Q: What is the target?

A: It is a bacterial protein with a conserved cupin 2 barrel domain. The site spans several strands and nearby loops, mixing histidines and arginines with nonpolar residues.

Q: Here is the target sequence: MDASIDWSDLPVHAPITGITGQVRLGAELSAALFRLSPGAVVPRHHHVNEEFGQVLEGSLELEVDAEVSRLAVGDSFLIPGNVPHAAVAGADGCLLLECYAPPRNPFLPAEPGASS

And here is the starting 75-residue minibinder: LEGSPYIKFERKAEINGREYDFDIYYYPKEKVLVVEIYDEYGLLAYIEYPEKNLSEEVVDKYFNISKDIFKYGLF

The predicted pose of the binder on its target:
Amino acid sequence: MDASIDWSDLPVHAPITGITGQVRLGAELSAALFRLSPGAVVPRHHHVNEEFGQVLEGSLELEVDAEVSRLAVGDSFLIPGNVPHAAVAGADGCLLLECYAPPRNPFLPAEPGASS
Amino acid sequence: LEGSPYIKFERKAEINGREYDFDIYYYPKEKVLVVEIYDEYGLLAYIEYPEKNLSEEVVDKYFNISKDIFKYGLF
């Protein structure tokens, strides 16, 4: 089993205009890499999973509950489970690494891609 | 959105062998569509989408988008 992730080898998902991402599911957490076009909007939402994120490129305006933060390259955040949040990518877009615990997927008992 | 008038739709999806309930609410005053995803233990996800007009096509659109977000753990 290869512990490194080559994101370019994972399927690209584009569920919302201006946002693409890849995901790797683990047993206890999952990781996702998101690419947001300039001004792309992550709708306000919440989920049971605690979420860590870090800005790798560009910038992000992050709303957690009612608190708004502007994040630049290197900045990180941690959002407890069930806390509503939304985001807007800055003028240069945003490359965003996120991790979720428990894994954010509907098949928690299933083994994540062991053949990677 | 609590207390505001809404129109409710219900959908179900089987994702990787498990069944999930999708409760979908449209709030005409706020112009927002909300998707809530449940299993037998409770609410798993809540997502808001700006949407000016309601139709069956719109409900199915956001049902499918929400399935992808949920299935792949995006956001």

How do they meet?

A: The binder's fourth strand pairs with the backbone of target Arg44, His46 and Val48, while its helix and final loop lie against target His13, Pro15 and neighboring residues. All structures and binding effects here are computed, and no binder has been made or tested.

Q: With the start as our reference, does mutating binder tyrosine 20 to phenylalanine, lysine 71 to glutamine and tyrosine 72 to tryptophan give a stronger binder?

A: Yes, it is predicted to be far stronger. On the second strand, Phe20 rests against target Pro106, where tyrosine only grazed target Phe107. In the helix, Trp72 keeps the contact with target His13, and Gln71 remains peripheral. Shedding a hydroxyl at position 20 may suit the nonpolar proline, but no mutation is isolated. This mutant becomes the reference.

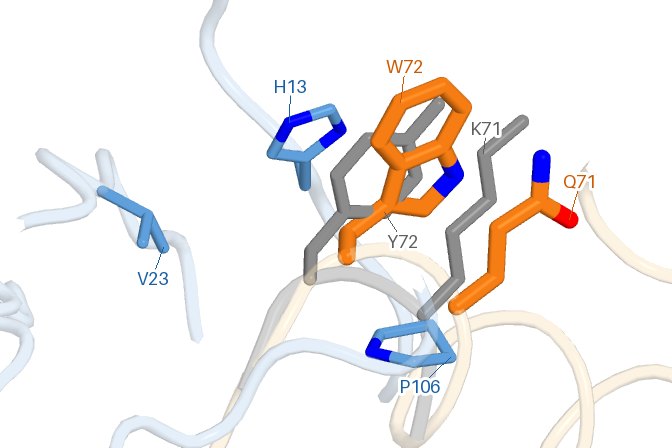
Tyrosine 72 to tryptophan and lysine 71 to glutamine, with old side chains gray, new ones orange, and target His13, Val23 and Pro106 blue. Only one of the repeated predictions is pictured each time, with dashes for its possible hydrogen bonds; the discussion ignores those that don't recur across predictions.

Q: How does leucine 44 to glutamine with glutamate 48 to valine compare in affinity?

A: It falls far short of the reference in the prediction, with no reliable placement on the target. Both original residues pair with the target backbone, and Glu48 also forms a salt bridge with target Arg44, which valine cannot supply.

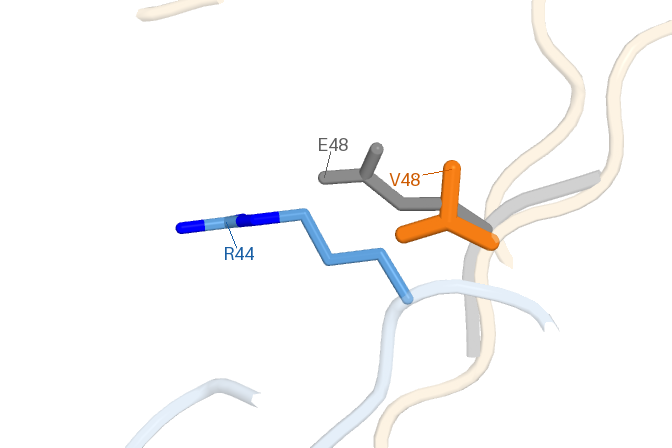
Glutamate 48 to valine, overlaid on the reference pose beside target Arg44.

Q: Summarise the effect of tyrosine 41 to asparagine with phenylalanine 75 to glutamine.

A: Predicted binding is greatly reduced, and no clear complex emerges. Loop residue Tyr41 hardly reaches the target, whereas the terminal Phe75 nestles among target Ile16, Phe34, Val42, Pro43 and His45. A polar amide probably suits that largely greasy pocket poorly.

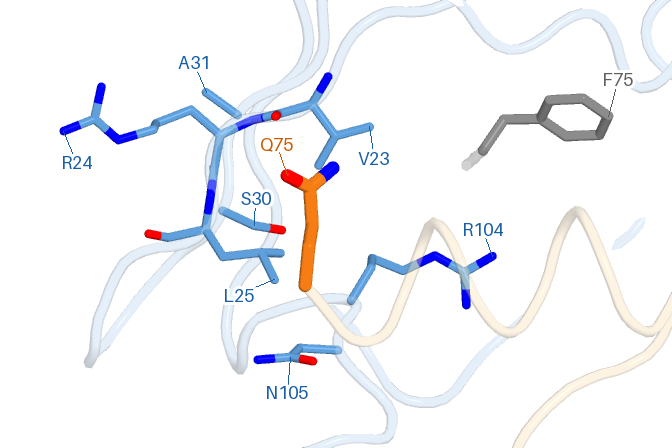
Phenylalanine 75 to glutamine, overlaid on the reference pose with target Val23, Arg24 and Arg104.

Q: What do leucine 44 to phenylalanine, glycine 73 to glutamine and leucine 74 to isoleucine do to the complex?

A: They are predicted to weaken it greatly, leaving its geometry uncertain. In the reference, Leu74 lies against target His13, Pro15, Gly21 and Phe34. Branching near the backbone or losing the adjacent glycine could distort this loop, though the strand mutation may also matter.

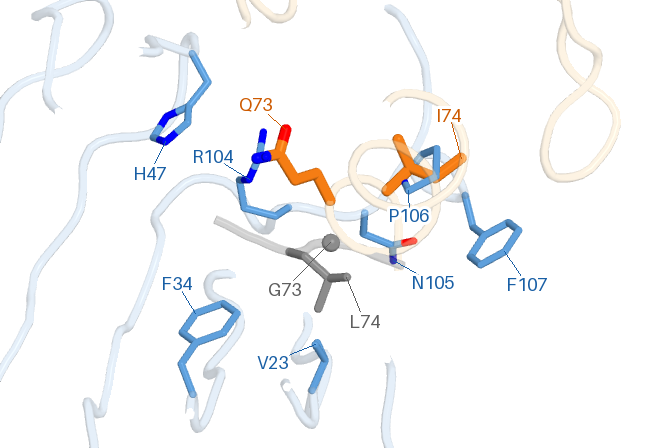
Leucine 74 to isoleucine and glycine 73 to glutamine, overlaid on the reference pose with target Val23, Phe34 and Arg104.

Q: Does glutamate 48 to phenylalanine with glycine 73 to leucine make a stronger binder?

A: No, a far weaker one is predicted, without a dependable pose. The mutant gives up the charge facing target Arg44 and adds bulk to the final loop. Either could be responsible.

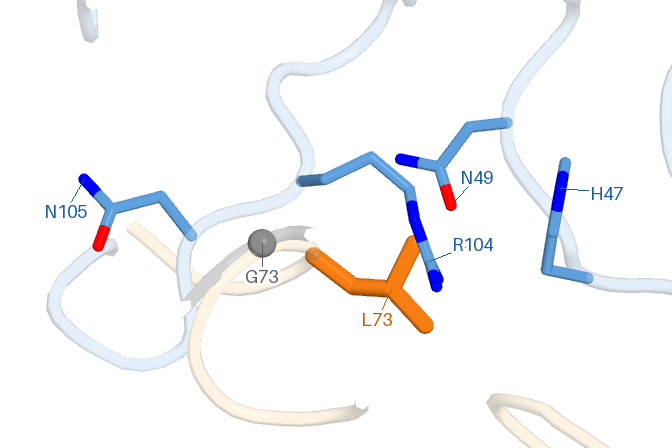
Glycine 73 to leucine, overlaid on the reference pose with target His47, Asn49 and Arg104.

Q: How does alanine 45 to glutamine with isoleucine 65 to leucine compare?

A: Its predicted affinity closely matches the reference. Gln45 reaches from the strand to touch target His47 and hydrogen-bond to target Arg104, while Leu65 in the helix sits more snugly on target Pro15 and Ile16. Binder Phe75 loses its backbone hydrogen bond to target Tyr100, perhaps offsetting those gains. Neither mutation is kept.

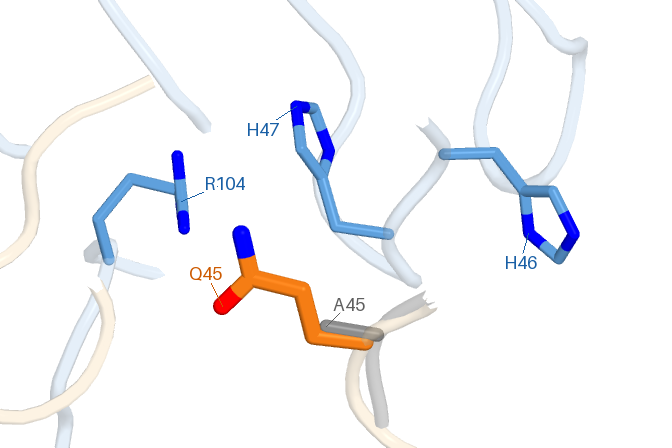
Alanine 45 to glutamine, with target His46, His47 and Arg104.

Q: Summarise the consequence of glutamate 40 to arginine with glycine 73 to tyrosine.

A: Computed binding drops sharply. Position 40 makes no lasting contact either way. Tyr73 gains extensive contacts, including target His13 and Pro15, but the binder shifts and its Leu74 loses those same partners. The new ring seems to compete with its neighbor.

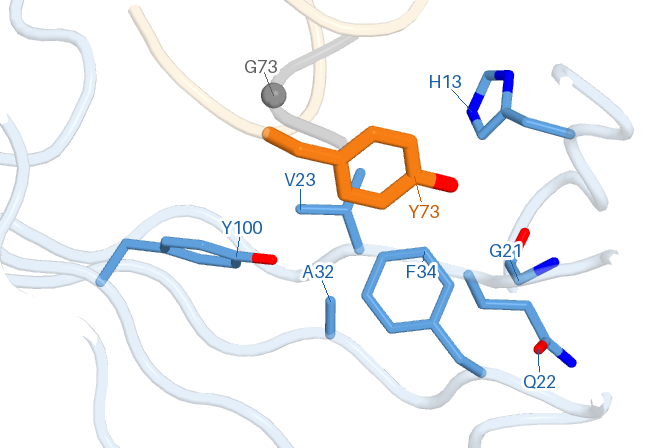
Glycine 73 to tyrosine, with target His13, Gly21, Val23 and Phe34.

Q: What do isoleucine 15 to leucine, tyrosine 41 to phenylalanine and tyrosine 46 to threonine do to binding strength?

A: They greatly weaken it in the model. Position 15, on the first strand, loses target Pro106, and position 41 loses a glancing contact. Thr46 preserves the strand pairing and adds a hydrogen bond to target His46, but may not replace an aromatic ring against that histidine.

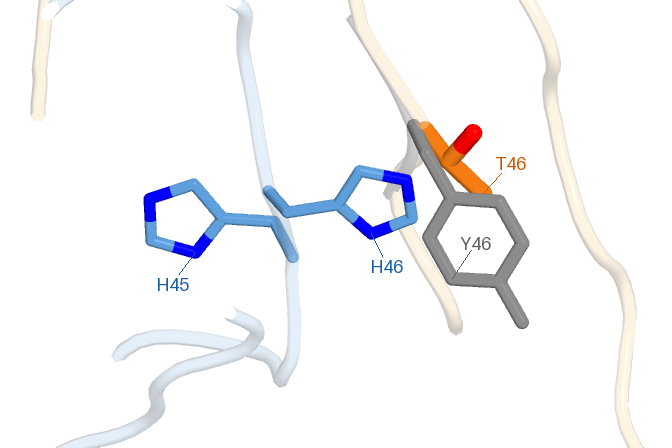
Tyrosine 46 to threonine, with target His45 and His46.

Q: Is the mutant with glutamate 48 to aspartate and phenylalanine 70 to leucine stronger?

A: No, it is predicted to be much weaker, with no settled binding mode. Aspartate keeps the charge but may be too short to engage target Arg44 well. The helix also loses the ring that rests on target Pro106, so the cause is ambiguous.

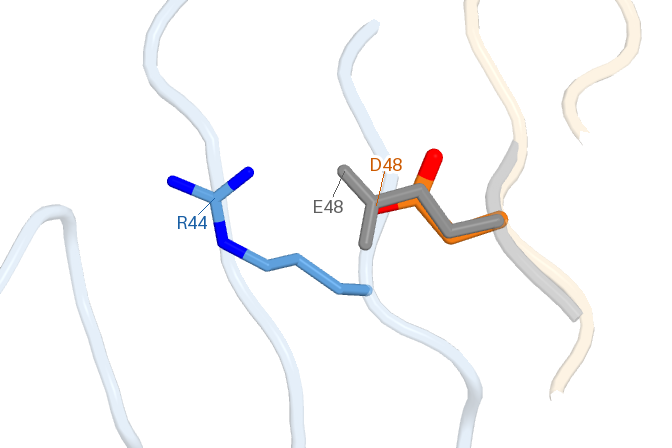
Glutamate 48 to aspartate, overlaid on the reference pose beside target Arg44.

Q: How does phenylalanine 20 to tyrosine with phenylalanine 75 to glutamine compare?

A: Its expected affinity falls far below the reference, and its placement is unresolved. Tyr20 is compatible with a defined interface in the starting design, so suspicion falls mainly on losing the pocket-filling Phe75.

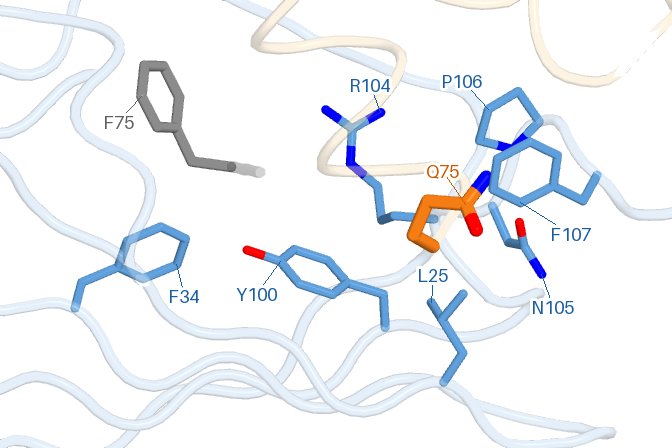
Phenylalanine 75 to glutamine, overlaid on the reference pose with target Phe34, Tyr100 and Arg104.

Q: Summarise the effect of glutamate 48 to alanine with tryptophan 72 to arginine.

A: Modelled binding is much reduced, with no trustworthy structure. Alanine cannot form the salt bridge to target Arg44, and a flexible cation replaces the ring against target His13. Both make the binder more positive, plausibly a drawback near the target's arginines.

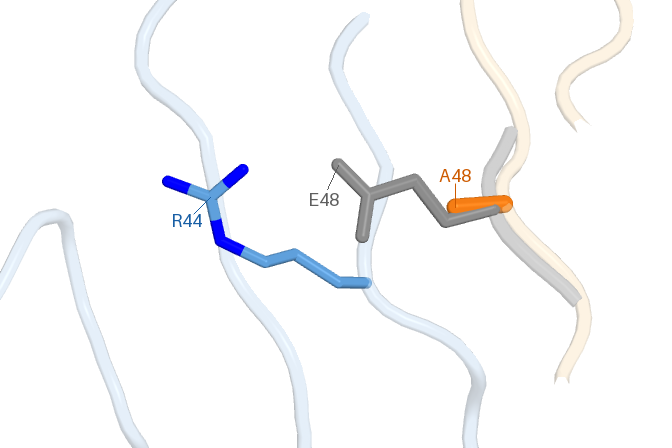
Glutamate 48 to alanine, overlaid on the reference pose beside target Arg44.

Q: What do tryptophan 72 to tyrosine and leucine 74 to phenylalanine do to the complex?

A: They are predicted to strengthen it. Tyr72 still meets target His13, while Phe74 keeps leucine's partners and adds target Thr20 and Val23. Binder Phe75 now also reaches target Ile19 and rearranges its backbone hydrogen bonds. The larger ring at 74 probably fills the surface better, though its effect is not isolated. This mutant becomes the reference.

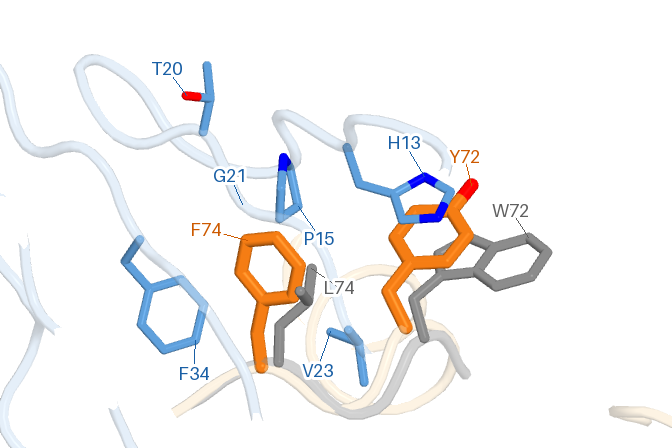
Leucine 74 to phenylalanine and tryptophan 72 to tyrosine, with target His13, Pro15, Thr20, Val23 and Phe34.

Q: Does alanine 45 to methionine with tyrosine 72 to glycine bind more strongly?

A: No, predicted binding is far weaker. Met45 gains contact with target His47 and Arg104, but Gly72 gives up target His13, and binder Phe74 and Phe75 lose some packing. Glycine may also loosen the helix that positions them.

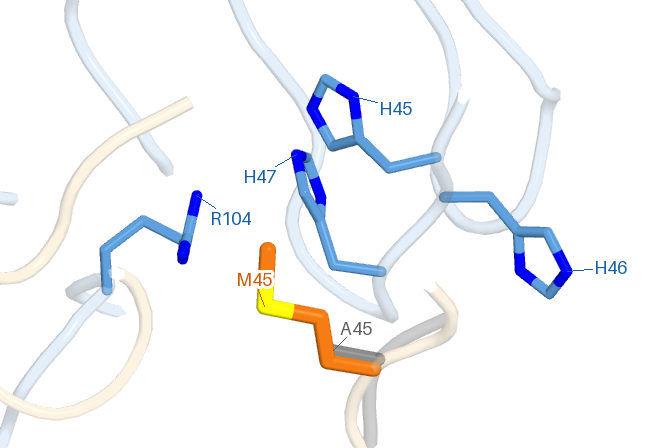
Alanine 45 to methionine, with target His45, His46, His47 and Arg104.

Q: How does the mutant with glutamate 48 to isoleucine, tyrosine 72 to tryptophan and glycine 73 to glutamate compare?

A: It is predicted to trail the reference badly, without a convincing pose. Trp72 is tolerated in the previous reference, so the lost salt bridge to target Arg44 or a crowded final loop is the likelier cause.

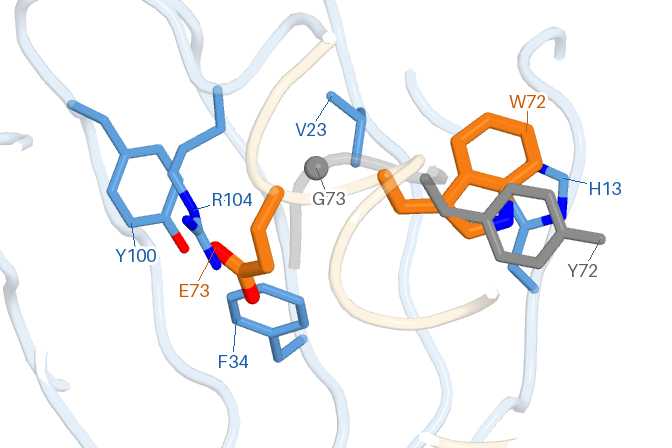
Glycine 73 to glutamate and tyrosine 72 to tryptophan, overlaid on the reference pose with target His13, Val23 and Arg104.

Q: Summarise the consequence of glycine 73 to tyrosine, phenylalanine 74 to tyrosine and phenylalanine 75 to leucine.

A: Predicted binding falls steeply, and the new contacts cannot be assigned. Bulk at 73, a hydroxyl at 74 and a smaller side chain at 75 could each spoil the loop's fit around target Phe34.

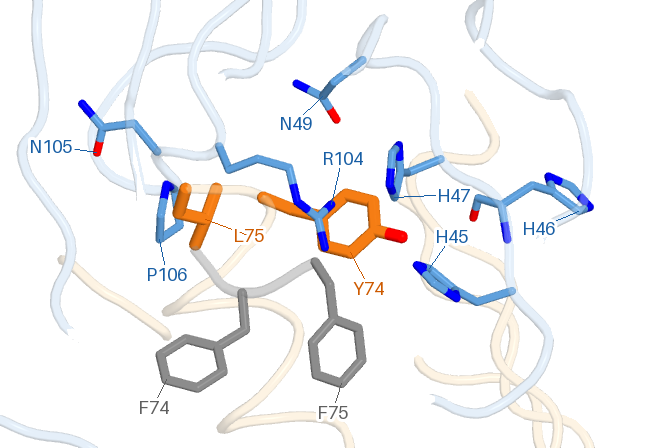
Phenylalanine 75 to leucine and phenylalanine 74 to tyrosine, overlaid on the reference pose with target His45, His47 and Arg104.

Q: What do aspartate 68 to asparagine, tyrosine 72 to phenylalanine and phenylalanine 75 to leucine do to binding strength?

A: They greatly weaken it in the prediction. Phe72 retains target His13, but Asn68 in the helix loosens from target Pro15. Leu75 keeps target Ile16 and Val42 while losing target Ile19, Phe34, Pro43 and His45, suggesting that this pocket needs size as well as hydrophobicity.

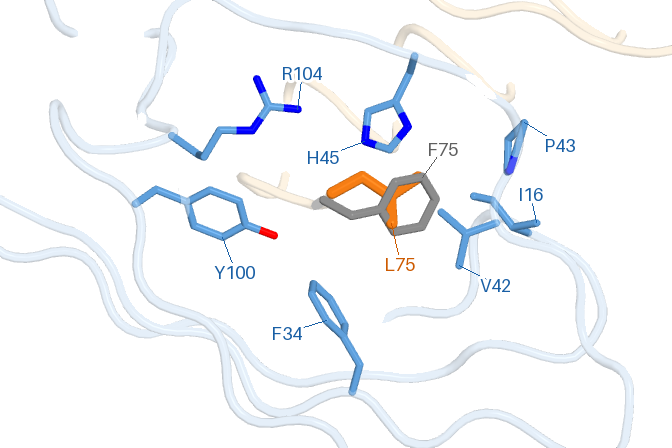
Phenylalanine 75 to leucine, with target Ile16, Phe34, Val42, Pro43 and His45.

Q: Which design is best overall?

A: The one carrying tyrosine 20 to phenylalanine, lysine 71 to glutamine and leucine 74 to phenylalanine, which is predicted to bind far better than the start. Its sequence is: LEGSPYIKFERKAEINGREFDFDIYYYPKEKVLVVEIYDEYGLLAYIEYPEKNLSEEVVDKYFNISKDIFQYGFF

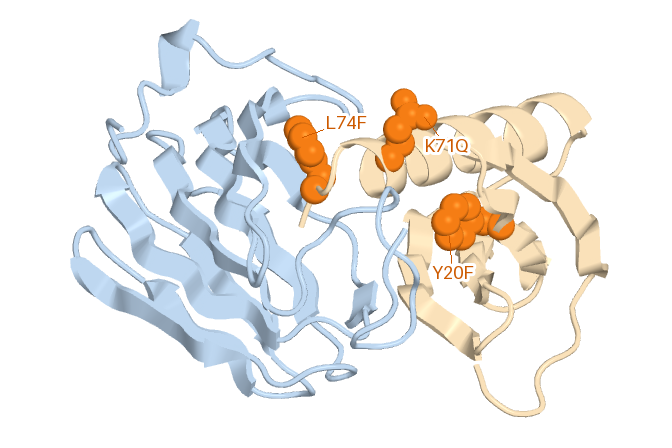
The final complex, with the target pale blue, the binder pale orange and side chains differing from the start as orange spheres.

Q: What does this target want from a binder?

A: The predictions favor an aromatic tail, with Phe74 spread between target His13 and Phe34, and Phe75 filling the neighboring pocket. They also favor a paired strand carrying Tyr46 against target His46 and Glu48 against target Arg44, an aromatic residue at 72 for target His13, and nonpolar rings at 20 and 70 for target Pro106.

Mutants that replace binder Glu48, Gly73 or Phe75 all fare much worse in the predictions, although each carries other mutations too. The safer course is to keep that long acidic side chain, that glycine and that ring, and to avoid gaining contacts at the expense of existing ones.